# A nanobody against a class IV adenylate cyclase

The target was a class IV adenylate cyclase from Methanosarcinales, or possibly one domain of it. The binding site lay mostly on β-strands, with a few loop residues, and mixed charged side chains with hydrophobic ones.

Target sequence: MIEVEVKACVENVKRFKDLLGRFGAKFSHAEEHVDVYYNNPDLRDFRVSDEALRLRRVNNLVLLTYKGKKIDSISKSRLEIECAISSFEEMDAILKSLGFLPVGEVVKHRHIYLIEELTICVDEVRNLGSFVEVELASSDESGVENGVRRAIGLLEQLGLSKDDLIRRSYLEMMLGGRS

Starting nanobody (VHH): QVQLVESGGGLVQPGGSLRLSCAASGSVTILYNVGWYRQAPGKQRELVAHINLPGVKDYADSVKGRFTISRDNAKNTVYLQMNSLKPEDTAVYYCNENRNRNRNPRLLGPSPYSSWGQGTQVTVSS

Backbone model:
């Protein structure tokens, strides 16, 4: 699955949520995320290849996610492969046994809103601040450009611009890396 | 690819109950985001109830308080308990599974991450 995604900073979360409601986006639910990211530089250094491997606790669920390199120069759109896992501790042990090392932890509170095929995530990220991500799925790379244009169009209607876009992941921001 | 099998449909009198089941076949791990949809003759398919992977439930207004969606990950099955059935509930009921965790369940257009079951008939008739 290719996830089309754009991200921007949000200065006033309360005002932004009010705008979403007036714009017609419906609140879906909230999630608490505890994400551990892994790398194995001896195999393939994800900082170089622009990949990610994440083990996430989300509410009562554990998810393992692989993210491929960014597809374009504007957005955070990537191939994503995700699987539900029964045990965080056992999967962590498996990854470590395979030579993967934890390289960072991201903790956030996420409020999810829906409008048509767009998903709007309003994030409060521990030690980083507040952000919005606008997401949709595409079957292939050919749909990514149109999807990015739609996601940016939504942000512009909400008072943000494409100059406000952030290509860096939360992990990259925490580690001082580049997007 | 997920292959879905619905069961539990049938003929029931008004006020009766039915329990629909949606199960995955093959070597699939667990069902992700599952919705029950229905289509009456001459009408468009519509959302009845949806449960996402985290367990958040969503219901059509017409069934709130009467229908309950639930999941049993050990059996890799999603259920729709239908109580206080009305003639207006008569339709073919379809199970859908979608791997896009955040997709709006009320959107029924083509999705590359979506799988549909064959449907099961529910008939509520006196």

Residues are numbered sequentially along each chain, not by an antibody scheme. The structures were models, and every effect on binding described here is a prediction drawn from them. Each round made one mutation in the current lead, the best nanobody so far, and was judged against it.

## CDR1 and the far end of CDR3

Round 1 made Y32D in CDR1, replacing a tyrosine that hydrogen-bonded to the backbone of target A84. Predicted binding was weaker, and the starting design remained the lead. The variant had no reliable pose. Aspartate may have been too short to keep the bond, and its charge was probably unwelcome near target E82.

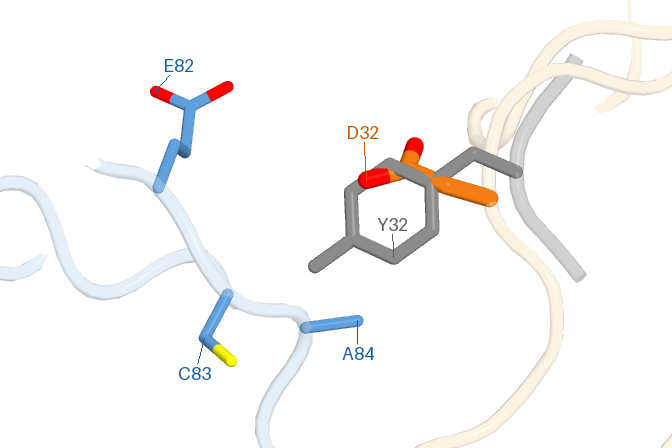
Y32D beside target E82, C83 and A84, with the old side chain gray, the new one orange and target residues blue. In every panel, a dashed line is a polar contact in that particular model; the discussion ignores those that don't recur across predictions.

In round 2, T29S changed a CDR1 threonine that had no consistent contact with the target. The variant was predicted to bind more tightly and became the current lead. Serine only grazed target C83, so the contacts explain little, though shedding a methyl group may have eased the loop's fit.

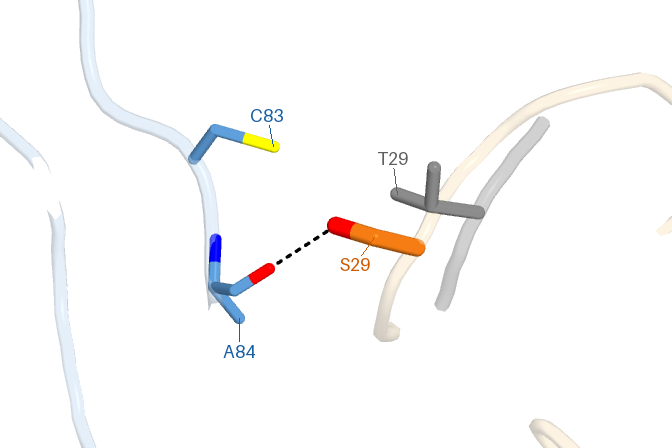
T29S near target C83 and A84.

Round 3 tested Y113S in CDR3. The tyrosine lay against target M1, A137 and S138 and hydrogen-bonded to the backbone of I2 and S138. The mutation was predicted to diminish binding sharply and was dropped. No convincing complex emerged, probably because serine could neither cover that surface nor reach as far.

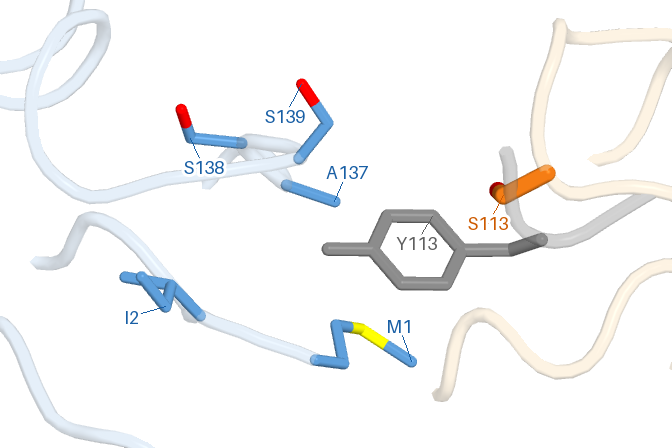
Y113S, overlaid on the earlier pose, with target M1, I2 and A137–S139.

S29D, in round 4, replaced the serine that brushed target C83. Predicted binding was much weaker, so serine stayed. The model could not place this variant with confidence. A carboxylate is costly to desolvate, and this stretch of target probably offered it no partner.

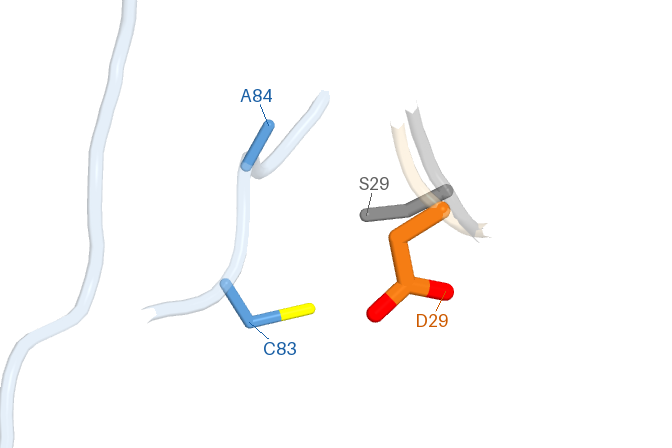
S29D, overlaid on the earlier pose, near target C83 and A84.

## The middle of CDR3 and the contacts around target A84

Round 5 introduced R103Y at a CDR3 arginine with no lasting target contact. Predicted binding was stronger, and the mutation was carried forward. The tyrosine made only glancing contact with target L114. Elsewhere, nanobody P112 settled against target A137, while nanobody Y32 lost a hydrogen bond it had been making to the backbone of target E82. The benefit may have come indirectly, through the shape of the loop.

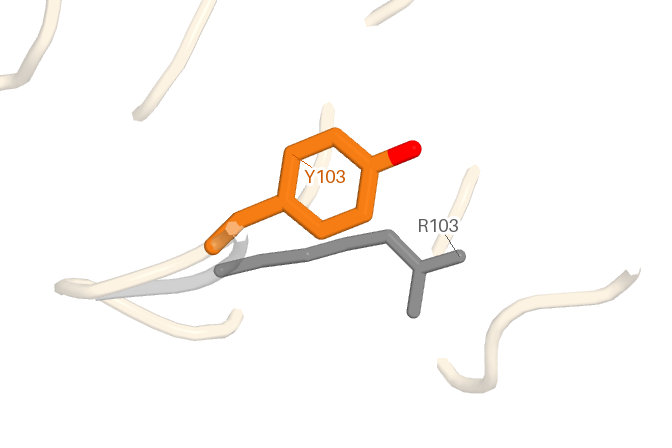
R103Y, with no target residue close enough to be drawn.

In round 6, I30E replaced a CDR1 isoleucine that rested on target A84. This variant was predicted to bind far more weakly and was set aside. It lacked a dependable pose, plausibly because a hydrophobic contact had been traded for a negative charge near target L61, L63 and E82.

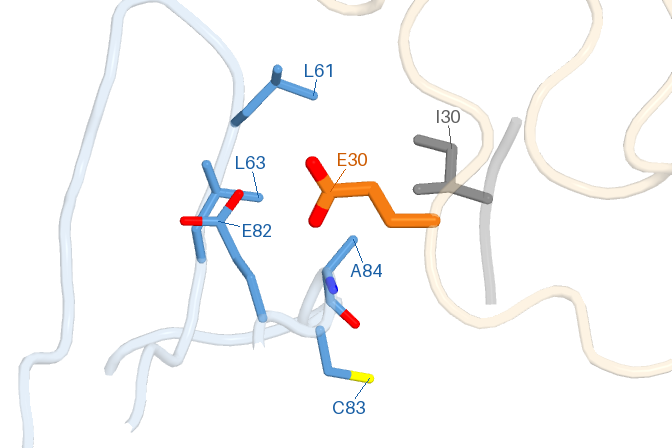
I30E, overlaid on the earlier pose, with target L61, L63 and E82–A84.

Round 7 made Y113G, removing the ring that covered target M1, A137 and S138 and the side chain's capacity to bond with the backbone there. Predicted binding was much weaker, and tyrosine was retained. The binding mode became uncertain, as might follow from leaving that surface bare and loosening the loop.

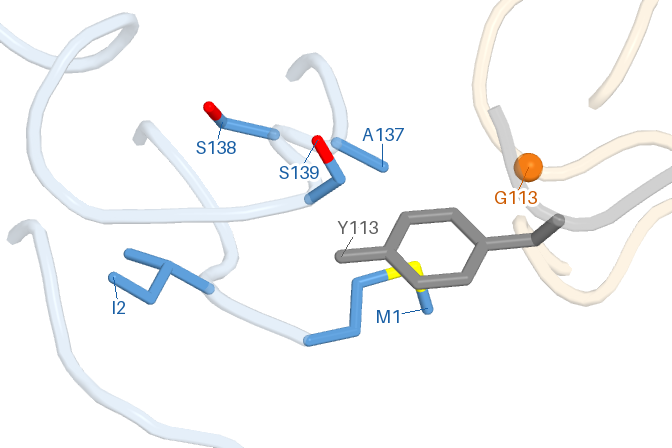
Y113G with target M1, I2 and A137–S139.

R101N followed in round 8. This CDR3 arginine formed salt bridges with target E31 and E82 and leaned on L63, although it also sat near the positive R56. The mutation was predicted to diminish binding greatly and was not kept. No credible pose was found. A short, neutral asparagine could not replace the salt bridges, which apparently outweighed any repulsion.

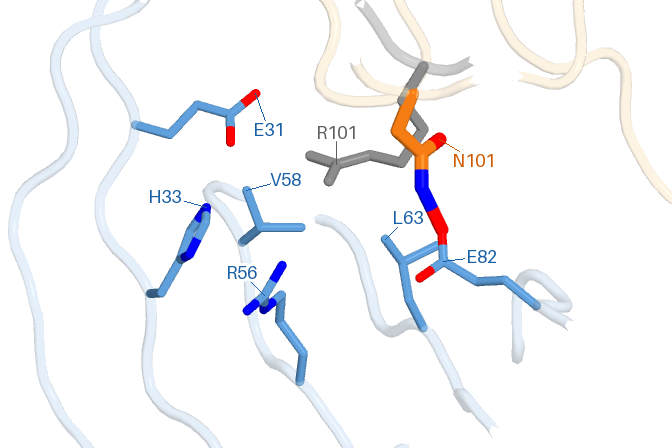
R101N among target E31, H33, R56, V58, L63 and E82.

Round 9 tried S29L, where the serine now lightly touched both target C83 and A84. The variant was predicted to bind much more weakly, leaving the lead unchanged, and its placement was unresolved. With threonine, aspartate and leucine all faring worse than serine, the position seemed to suit a very small, uncharged side chain.

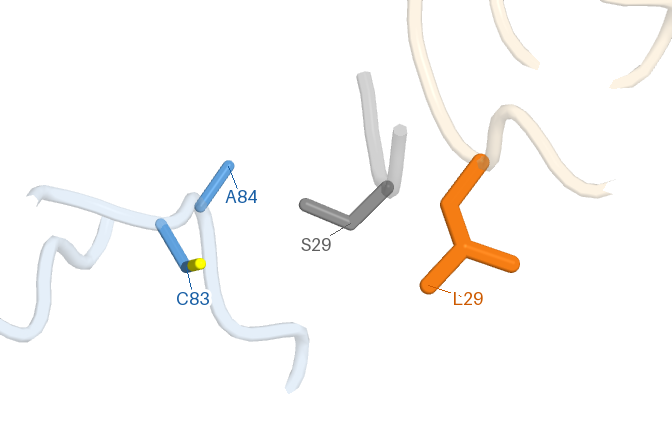
S29L near target C83 and A84.

## CDR3 at the target's N-terminus

In round 10, N100L replaced a CDR3 asparagine that contacted target M1 and A137. Predicted binding was far weaker, and asparagine stayed. There was no trustworthy pose to inspect, but added hydrophobicity alone was evidently not enough beside these nonpolar residues.

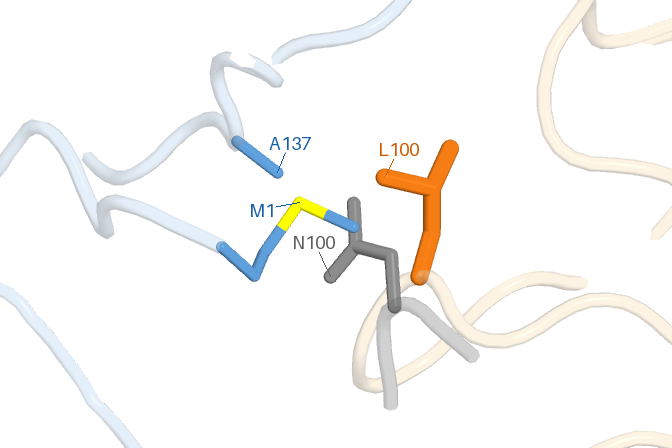
N100L with target M1 and A137.

Round 11 changed the same asparagine, still against target M1 and A137, with N100F. This was predicted to boost binding and gave a new lead. Phenylalanine kept both contacts and extended across target E3, E135 and L136, although nanobody R101 lost its salt bridge to target E82. Given the leucine result, shape probably mattered: a flat ring could lie along the strands where a branched side chain might not.

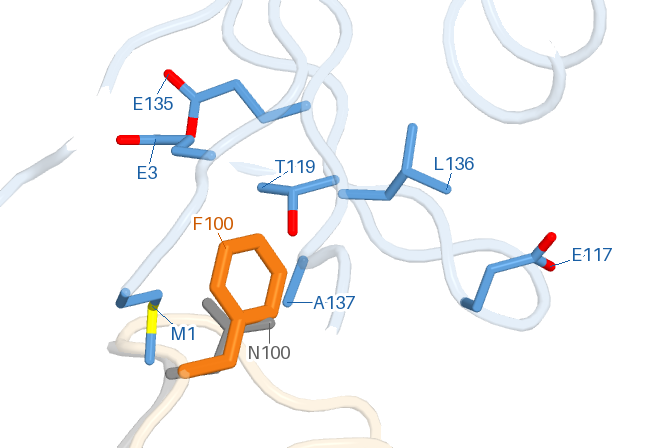
N100F with target M1, E3, E117, T119 and E135–A137.

Round 12 repeated Y113G in this new background, where the tyrosine touched target M1, A137, S138 and S139 and still bonded to the backbone of I2 and S138. Again predicted binding was much weaker, and the mutation was discarded. The complex could not be modeled reliably, suggesting that nanobody F100 could not stand in for the missing ring.

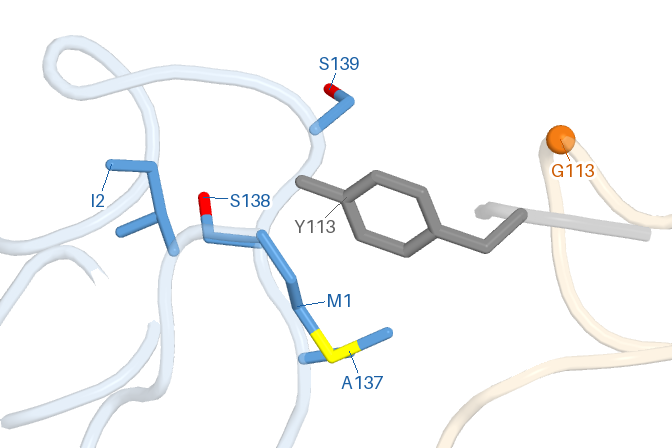
Y113G, overlaid on the earlier pose, with target M1, I2 and A137–S139.

Y113L, in round 13, put leucine in place of that tyrosine, with its packing on target M1 and A137–S139 and its backbone bonds. The variant was predicted to bind more weakly and was not adopted, though the penalty was smaller than for serine or glycine. Leucine touched only target M1. In the nanobody, F100 also lost target M1 and E3, Y32 lost a hydrogen bond to target E82, and R101 came near the like-charged target R54. Aliphatic bulk seemed to replace only part of what tyrosine supplied.

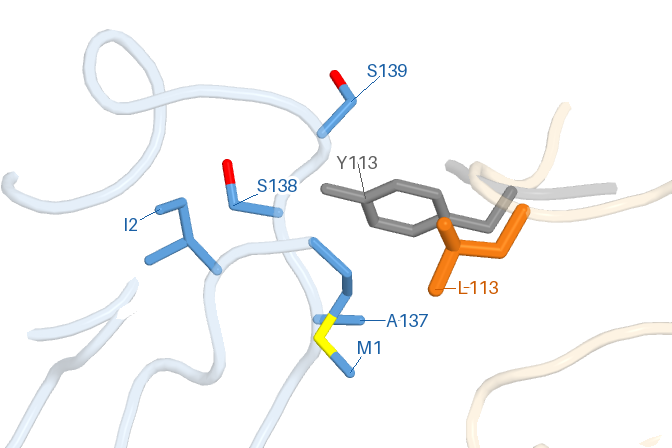
Y113L with target M1, I2 and A137–S139.

## CDR2 and CDR3 across the strands

Round 14 made N52Q in CDR2, at an asparagine that just brushed target S28 and H29. The mutation was predicted to diminish binding markedly and was rejected. No well-defined pose resulted. Such faint contacts do not explain the loss, though the longer side chain may have disturbed the loop.

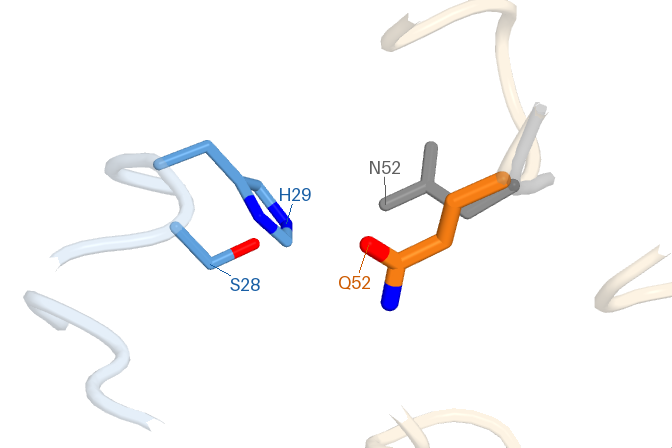
N52Q, overlaid on the earlier pose, near target S28 and H29.

In round 15, F100I replaced the ring lying over target M1, E3 and E135–A137. Predicted binding was far weaker, so phenylalanine remained. Like leucine, isoleucine gave no settled pose, consistent with branched aliphatic side chains fitting poorly here.

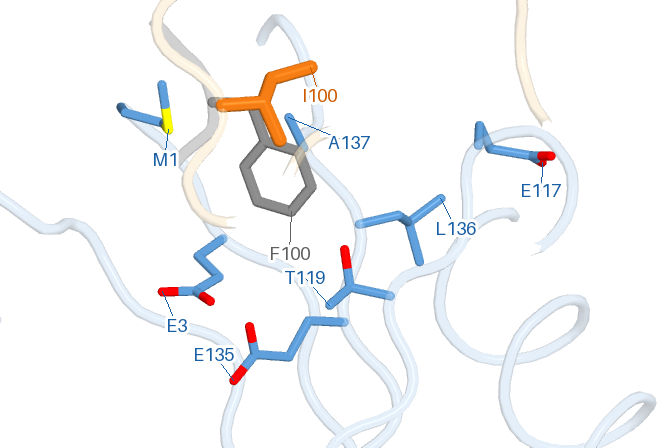
F100I, overlaid on the earlier pose, with target M1, E3 and E135–A137.

Round 16 removed that side chain, which spanned target M1, E3 and E135–A137, with F100G. The variant was predicted to bind much more weakly, and the lead stood. Its pose was also doubtful. Glycine presumably left the patch uncovered and made CDR3 more flexible.

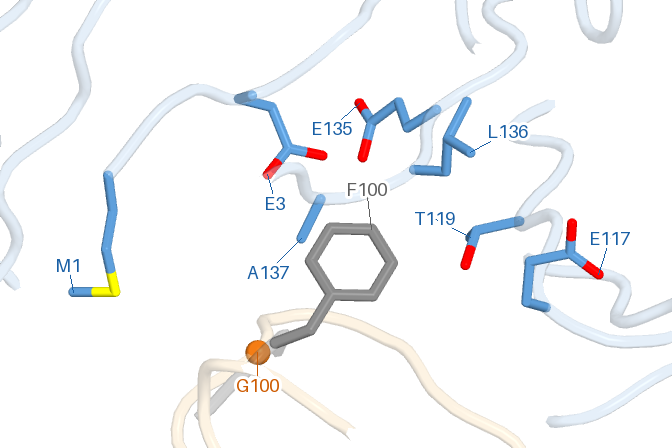
F100G with target M1, E3 and E135–A137.

Round 17 introduced P54Y at a CDR2 proline that rested on target H29. Predicted binding was stronger, and the mutation was kept. Tyrosine held on to H29 and added target E31, V58 and L61. Nanobody R101 packed against target E82 and regained that salt bridge, while also approaching the positive R54. The larger ring probably filled surface that proline could not reach.

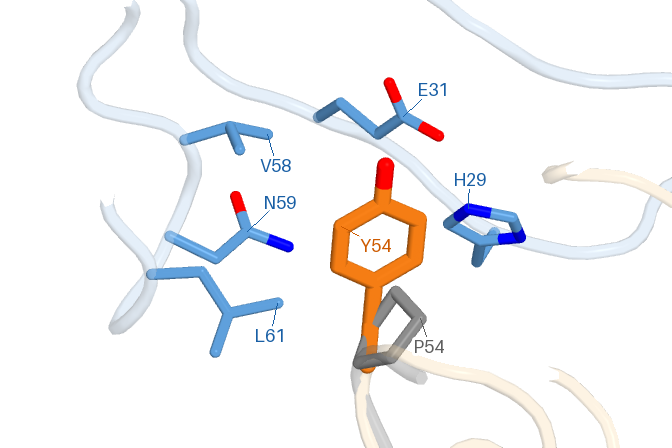
P54Y with target H29, E31, V58, N59 and L61.

## The interface as a whole

The best design carried T29S, P54Y, N100F and R103Y. It was predicted to bind far more tightly than the starting nanobody, and its interface was modeled with confidence.

Final nanobody: QVQLVESGGGLVQPGGSLRLSCAASGSVSILYNVGWYRQAPGKQRELVAHINLYGVKDYADSVKGRFTISRDNAKNTVYLQMNSLKPEDTAVYYCNENRFRNYNPRLLGPSPYSSWGQGTQVTVSS

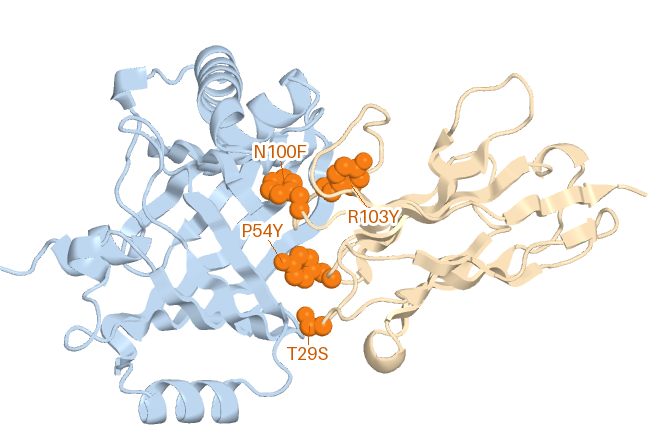
The final complex, with the target pale blue, the nanobody pale orange and side chains that differ from the start as orange spheres.

The predictions favored aromatic rings on the target's strands: nanobody F100 over target M1, E3 and E135–A137; Y113 over M1 and A137–S139, with backbone hydrogen bonds; and Y54 over H29, E31, V58 and L61. They also favored a long, positive side chain at nanobody position 101, where arginine ended up paired with target E3, E80 and E82 despite the nearby R54 and R56.

In CDR1, the preferred residues were a small serine at 29, finally hydrogen-bonded to the backbone of target A84, a hydrophobic isoleucine at 30 against the same alanine, and tyrosine at 32 bonded to target E82. Asparagine at nanobody position 52 and tyrosine at 103 were also favored, for reasons the contacts left unclear.

The predictions argued against acidic residues at nanobody positions 29, 30 and 32, extra bulk at 29 or 52, and loss of the charge at 101. At 100 and 113, neither a branched aliphatic side chain nor a minimal one could replace the ring.